A tyrosine, the only one in the site, marks one end of a mostly helical binding surface on an ankyrin repeat domain-containing protein from Neptuniibacter. Facing it is a minibinder of 91 residues. Every structure and binding effect described here is a prediction from computer-built interfaces, and none has been measured.

Target sequence: MLKLFKSDPLAQACKTIDSGDMQKLAQCLRKISTDELNQPVSDTQPPLAEYCIRQQSPSALKLVLNHGANPNLQVQKDKHNSLTQLALAQDNSLPLLTALYNAGSEADPTQLALQCFDYCEPNTLMLHLSFLLQQGARLNSKIVHQAFIRADLQLIHFIINSGANKPEDFYEQDYSEQVVSYAEKCWQDLEIRKMFL

Starting binder sequence: MSVKEKVIELFEKFENLLKKDGKDEKDLKYDPKDIKDTDDIYRALSYLFRAIMQFLVERVMNGKGSDDEIDKKAIQLPKLANQYVKELQKQ

Folding the sequences together gives this model.
Amino acid sequence: MLKLFKSDPLAQACKTIDSGDMQKLAQCLRKISTDELNQPVSDTQPPLAEYCIRQQSPSALKLVLNHGANPNLQVQKDKHNSLTQLALAQDNSLPLLTALYNAGSEADPTQLALQCFDYCEPNTLMLHLSFLLQQGARLNSKIVHQAFIRADLQLIHFIINSGANKPEDFYEQDYSEQVVSYAEKCWQDLEIRKMFL
Amino acid sequence: MSVKEKVIELFEKFENLLKKDGKDEKDLKYDPKDIKDTDDIYRALSYLFRAIMQFLVERVMNGKGSDDEIDKKAIQLPKLANQYVKELQKQ
């Protein structure tokens, strides 16, 4: 009882994350070792990096990661999920993902790019894909297919101009005439552009 | 120069391309001067990405593009947006 209430800087860190007091959070973090930082706060509270993501606090997450939290930890209650997958599910996913990659997350940006089609609103999807391409994502045939089934010409234009190749099974996917015609024009325009380089 | 100021400049670059294409910049439904916080910056950049892609789609459908200077400049603007997202994290 006394150890939890009076001398538990991990519990105090959670309170400062909840309140948004980054100065107090920084003070708490100086009392926490790297090993402690990567352990659950309590039987019911996850490690601080996961806690920051669940509280949707990129500023707190940045501080915790800068103090040595491991960006590659598994999610406490679901060892199949990474911190980046948890971050992708949040309303403010992009600043959370940015903090994790800046801290050295080894998450596969191609896998995350594919998952964006399930998690991201249409209005934010291209910004997420653009960020993940900068992290090294590749536009494989699965990602290309996901873009094309949406029949969104803006998204198709973006994907093709980001370097997507025509998949070998492109004509077997039964895309609409409008989608096929537009995509072919985009690829033809890229070939003309390359001739003038 | 702040990230907000860079985003405003990026909108101005796009507005200039709209003018060169004979379009009215009043068609933009987002004013980057209204940015108040970091969330607004991400919303502004998300809007701008779609607006630029819509502009390029319309030009392709009208038989323009490929070697046109307007299209070459417009396709570079998303790359700058990527840089600004990265800079925002360092603040």

Each step mutates the baseline, the best design up to that point, and is compared with it.

## Step 1: V60S and K90D

What happens when V60S in binder helix 2 is combined with K90D in helix 3? Predicted affinity is about the same, and neither mutation is kept. The valine rests against the target's Y182 and K185, while the smaller, polar serine retains only Y182. Position 90 has no lasting target contact as either lysine or aspartate.

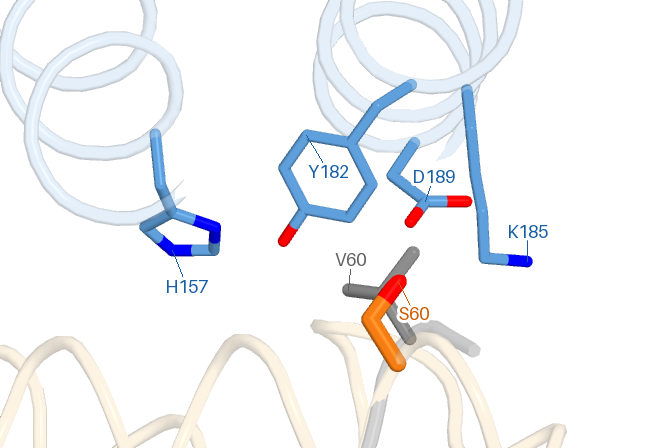
V60S is shown near target H157, Y182, K185 and D189, with the old side chain gray, the new one orange and target residues blue. Each close-up shows one of several predicted models, with close polar atoms joined by dashes; some don't hold up in repeat predictions, and the text doesn't count them.

## Step 2: S46G

How does the binder respond to S46G in helix 2? The modelled interface deteriorates, so serine stays. It sits against target T124, whereas glycine only grazes target N123 and L127. Elsewhere, binder Y47 gains a contact with target N123, and binder I75 loses target N161. Removing the side chain probably loosens a close fit, and glycine may also make the helix less stable.

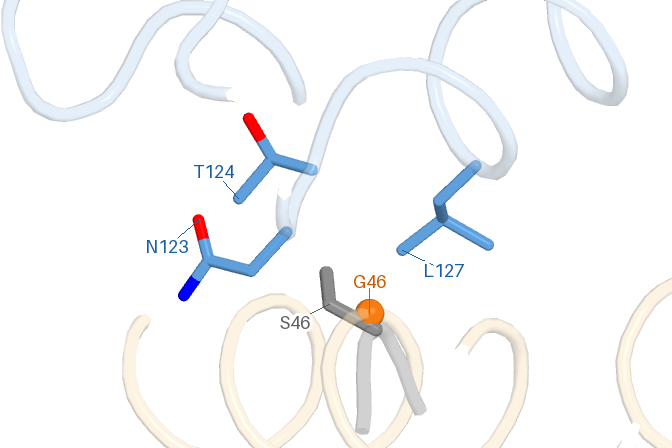
S46G is shown with target N123, T124 and L127.

## Step 3: Y30E and Y42Q

What follows from pairing Y30E, in a binder loop, with Y42Q in helix 2? The pair underperforms in silico by a wide margin and is discarded. Y30 has no regular contact with the target, but Y42 lays its ring against target L94 and P95. The mutant cannot be placed reliably, so there are no new contacts to inspect, and this step cannot separate the two mutations.

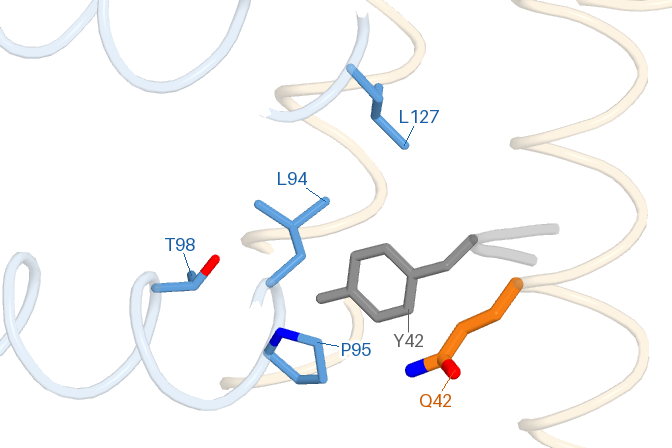
Y42Q, one of the paired mutations, is shown with target L94, P95, T98 and L127.

## Step 4: Y42Q

What does Y42Q do alone? Predicted affinity is far lower, again without a dependable binding pose, and the baseline stands. Y30E is therefore not needed for a large loss. In this version of the binder, the aromatic ring's contact with target L94 and P95 may help anchor the complex in a way that a flexible, polar glutamine does not.

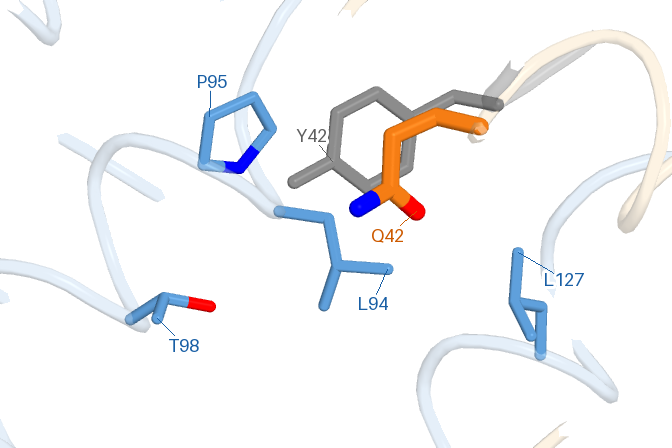
Y42Q is shown beside target L94, P95, T98 and L127.

## Step 5: V85A

What is the effect of V85A in binder helix 3? The modelled interface deteriorates sharply, and valine is retained. V85 touches the ring of target F131, while the alanine variant finds no convincing position on the target. Alanine has two fewer methyl groups and plausibly leaves a hydrophobic space underfilled.

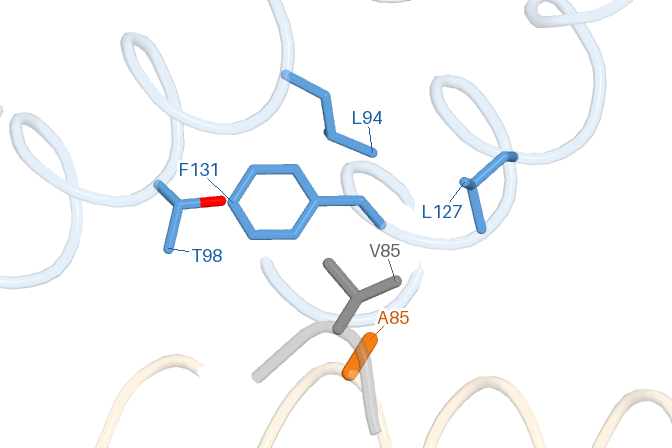
V85A is shown with target L94, T98, L127 and F131.

## Step 6: L56Y

How does L56Y in binder helix 2 compare with the baseline? It underperforms badly in silico and is dropped. Leucine lies against target H157, but with tyrosine the binder's placement becomes uncertain. A longer, stiffer side chain may be hard to accommodate here, though no new contacts are available to confirm that.

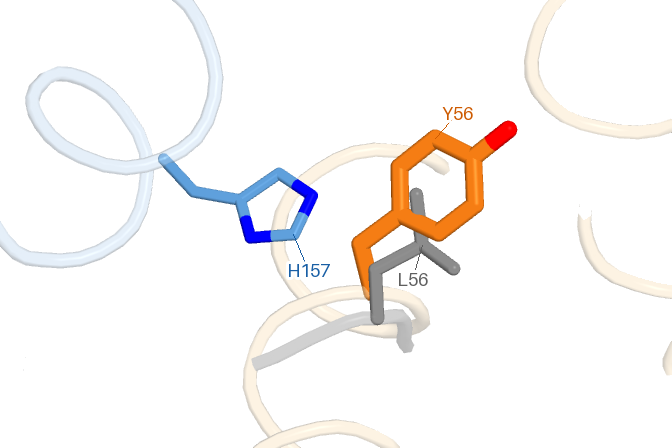
L56Y is shown next to target H157.

## Step 7: Q54G

What comes of Q54G in binder helix 2? Predicted affinity is far higher, and this design becomes the baseline. Glutamine presses against target Q154, which glycine merely brushes. Binder I75 also loses target N161, and binder Q89 loses target N102, so the contacts do not explain the gain. One possibility is that removing the side chain relieves crowding around target Q154 and lets the helix settle.

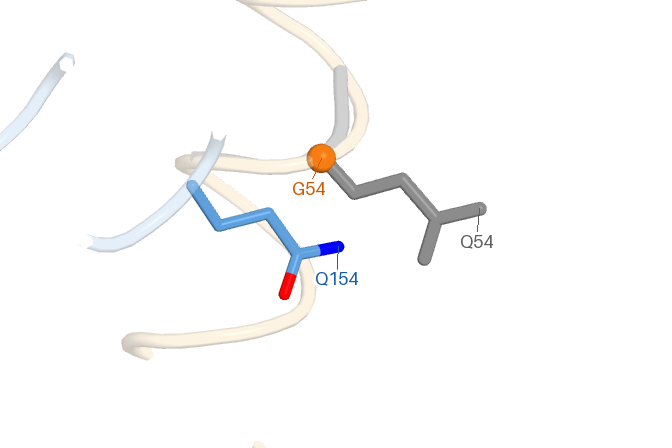
Q54G is shown opposite target Q154.

## Step 8: Y42Q

What does Y42Q do in a binder that carries G54? It outperforms the baseline in silico and is carried forward. In place of tyrosine's contacts with target L94 and P95, glutamine hydrogen bonds to target S93 and to the backbone of D91 and L94, while still leaning on L94. Its amide can both donate and accept hydrogen bonds, which suits this stretch of loop running into helix.

Binder S46 also gains a hydrogen bond to target T124, and binder K86 gains contacts with target T98 and F131. Binder Q89 and Q91 lose backbone hydrogen bonds to target K62. Only Q54G distinguishes this design from the one in step 4, so the value of Q42 depends on its background, perhaps because G54 lets the binder sit where the amide can reach its partners.

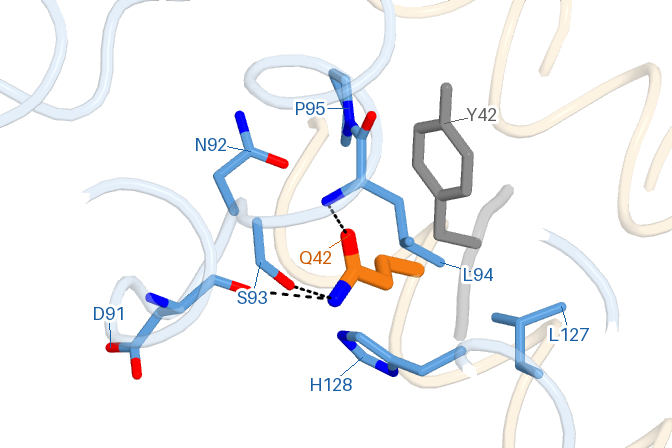
Y42Q is shown among target D91, N92, S93, L94, P95, L127 and H128.

## Step 9: K86G

How does K86G in binder helix 3 affect the complex? Predicted affinity is lower, so lysine remains. Its long chain runs along target T98 and F131, and it hydrogen bonds to target Q134. Glycine keeps only a faint touch on T98, and binder Q42 loses its bond to target S93. Gains elsewhere, including a salt bridge from binder D71 to target R193, apparently do not compensate.

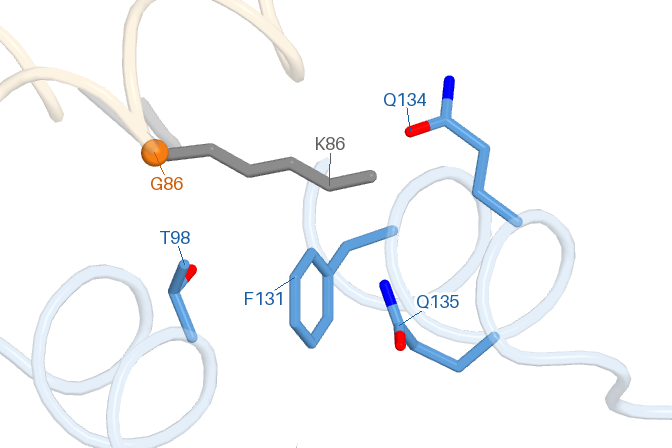
K86G is shown with target T98, F131, Q134 and Q135.

## Step 10: L56Y

How does L56Y fare alongside G54 and Q42? The modelled interface deteriorates severely, and leucine stays. Tyrosine does contact target H157, as leucine does, but binder Q42 loses its bond to target S93, and binder K86 comes away from target T98 and F131. These distant losses suggest that the larger ring shifts the whole binder, which would also fit step 6.

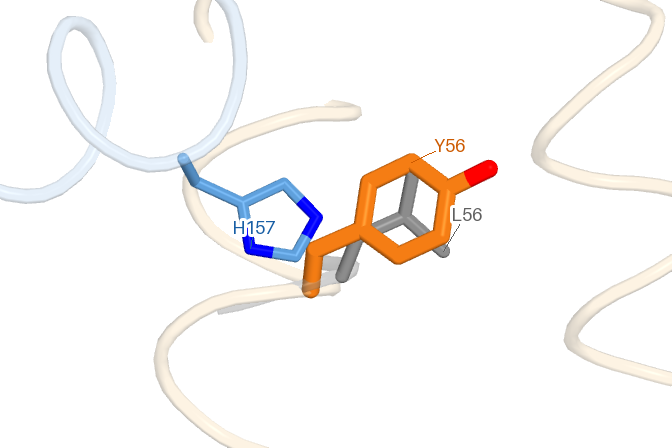
L56Y is shown beside target H157.

## Step 11: R50Q

What results from R50Q in binder helix 2? Predicted affinity is much lower, and the mutation is rejected. Arginine forms a salt bridge with target D152, hydrogen bonds to target Q154 and lies against both M126 and Q154. The glutamine variant has no trustworthy pose. Being shorter and neutral, glutamine cannot form the salt bridge, a likely part of the loss.

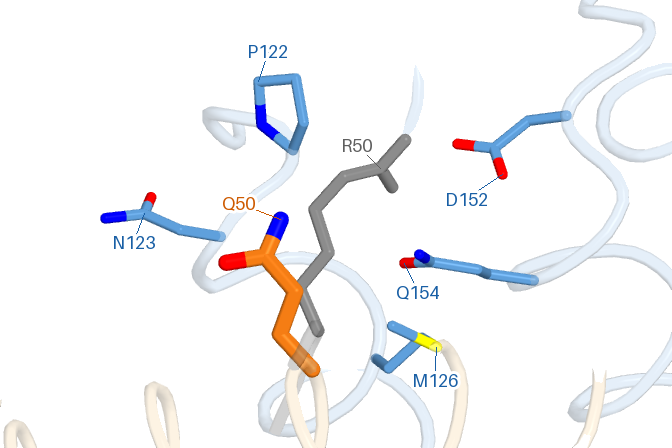
R50Q is shown with target P122, N123, M126, D152 and Q154.

## Step 12: V85A

What does V85A do on the current baseline? It underperforms heavily in silico and is set aside. Binder V85 now rests on target L94 rather than F131, yet alanine again leaves the binder without a credible placement. Both backgrounds point to a need for more hydrophobic bulk than a single methyl group offers.

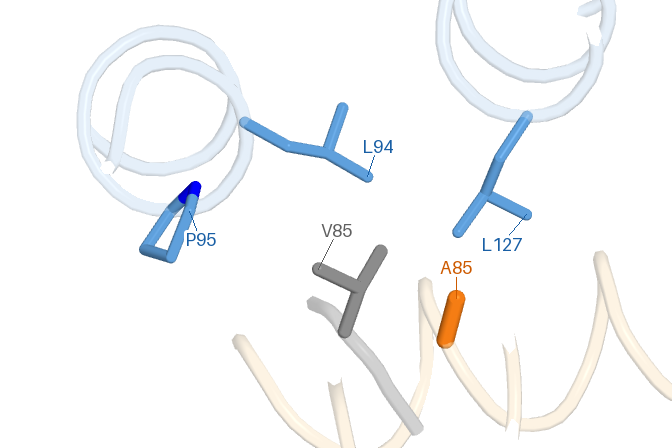
V85A is shown near target L94, P95 and L127.

## Step 13: L88F

How does the interface change with L88F in binder helix 3? The modelled interface deteriorates, leaving the baseline unchanged. Leucine meets target P95, whereas phenylalanine holds no consistent target contact. Hydrogen bonds from binder S46 to target T124 and from binder K86 to target Q134 disappear, although binder R50 gains a backbone bond with target Q154 and binder S66 reaches target R193. The flat ring probably fits this spot less well than a branched chain.

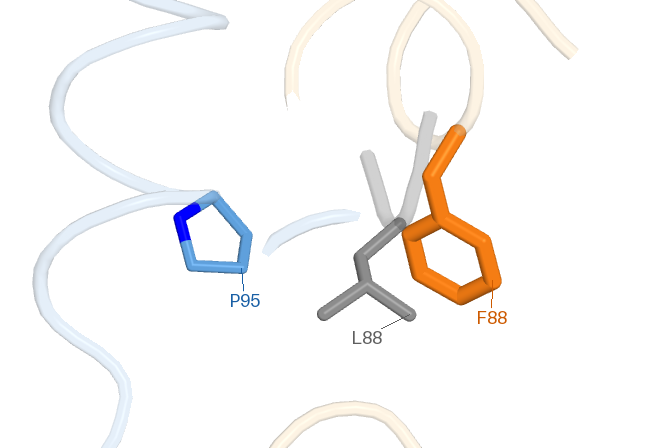
L88F is shown by target P95.

## Step 14: N82V and K90D

What happens when N82V and K90D, both in binder helix 3, are made together? The pair outperforms the baseline in silico, and both are kept. Valine gives up asparagine's hydrogen bond to target S130, but still touches S130 and Q134 and adds target F131, a natural partner for a nonpolar side chain. At position 90, a lysine that skims target K62 becomes an aspartate that forms a salt bridge with it.

Either mutation could contribute, and neither is tested alone. K90D makes no such bridge in step 1, so this contact appears to depend on the rest of the design.

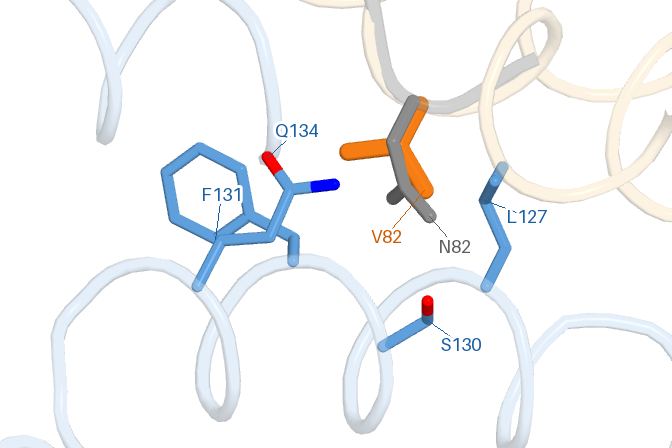
N82V is shown with target L127, S130, F131 and Q134.

## Step 15: L80K

What is the consequence of L80K in binder helix 3? Predicted affinity is essentially unchanged, and the mutation is not adopted. Neither leucine nor lysine keeps in contact with the target, which probably explains the tolerance. Binder R50 picks up a contact with target N123, without evident benefit.

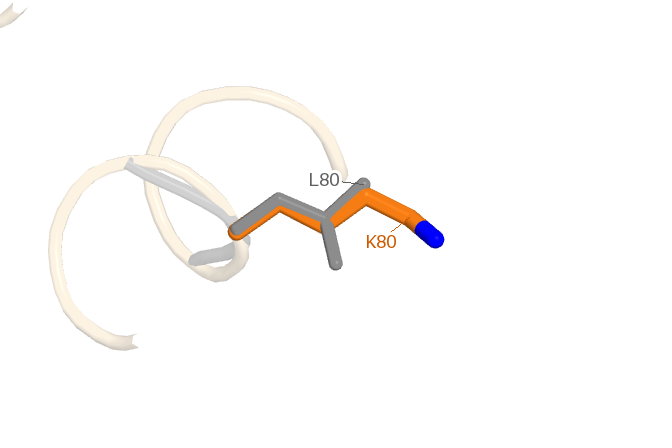
L80K is shown with no target residue close enough to draw.

## What the predictions favor

The best design comes from step 14 and carries Y42Q, Q54G, N82V and K90D. Its predicted affinity is far higher than that of the starting binder, and its interface is modelled with confidence.

Final binder sequence: MSVKEKVIELFEKFENLLKKDGKDEKDLKYDPKDIKDTDDIQRALSYLFRAIMGFLVERVMNGKGSDDEIDKKAIQLPKLAVQYVKELQDQ

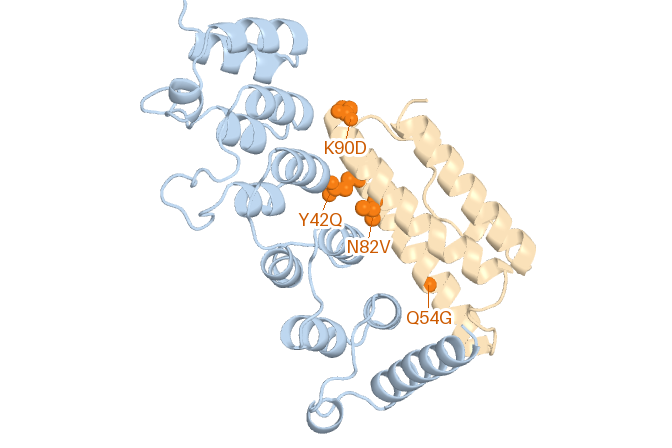
The final complex is shown with the target pale blue, the binder pale orange and side chains that differ from the start as orange spheres.

On binder helix 2, the predictions favor a long, positive side chain at 50 for target D152, serine at 46 against target T124, and leucine at 56 beside target H157. Glycine is preferred to glutamine at 54, and with it in place, glutamine at 42 suits the target's D91 to L94 stretch. Binder F49, M53 and V57, never mutated here, supply nonpolar contacts across target M126, F158 and L153.

On helix 3, they favor branched hydrophobic residues at 85 and 88 for target L94 and P95, and lysine at 86 reaching target T98, F131 and Q134. Valine at 82 near target F131 and aspartate at 90 opposite target K62 are supported as a pair.

The changes to avoid are tyrosine at 56, phenylalanine at 88, alanine at 85, glycine at 46 or 86, neutral glutamine at 50, and glutamine at 42 while Q54 is still present.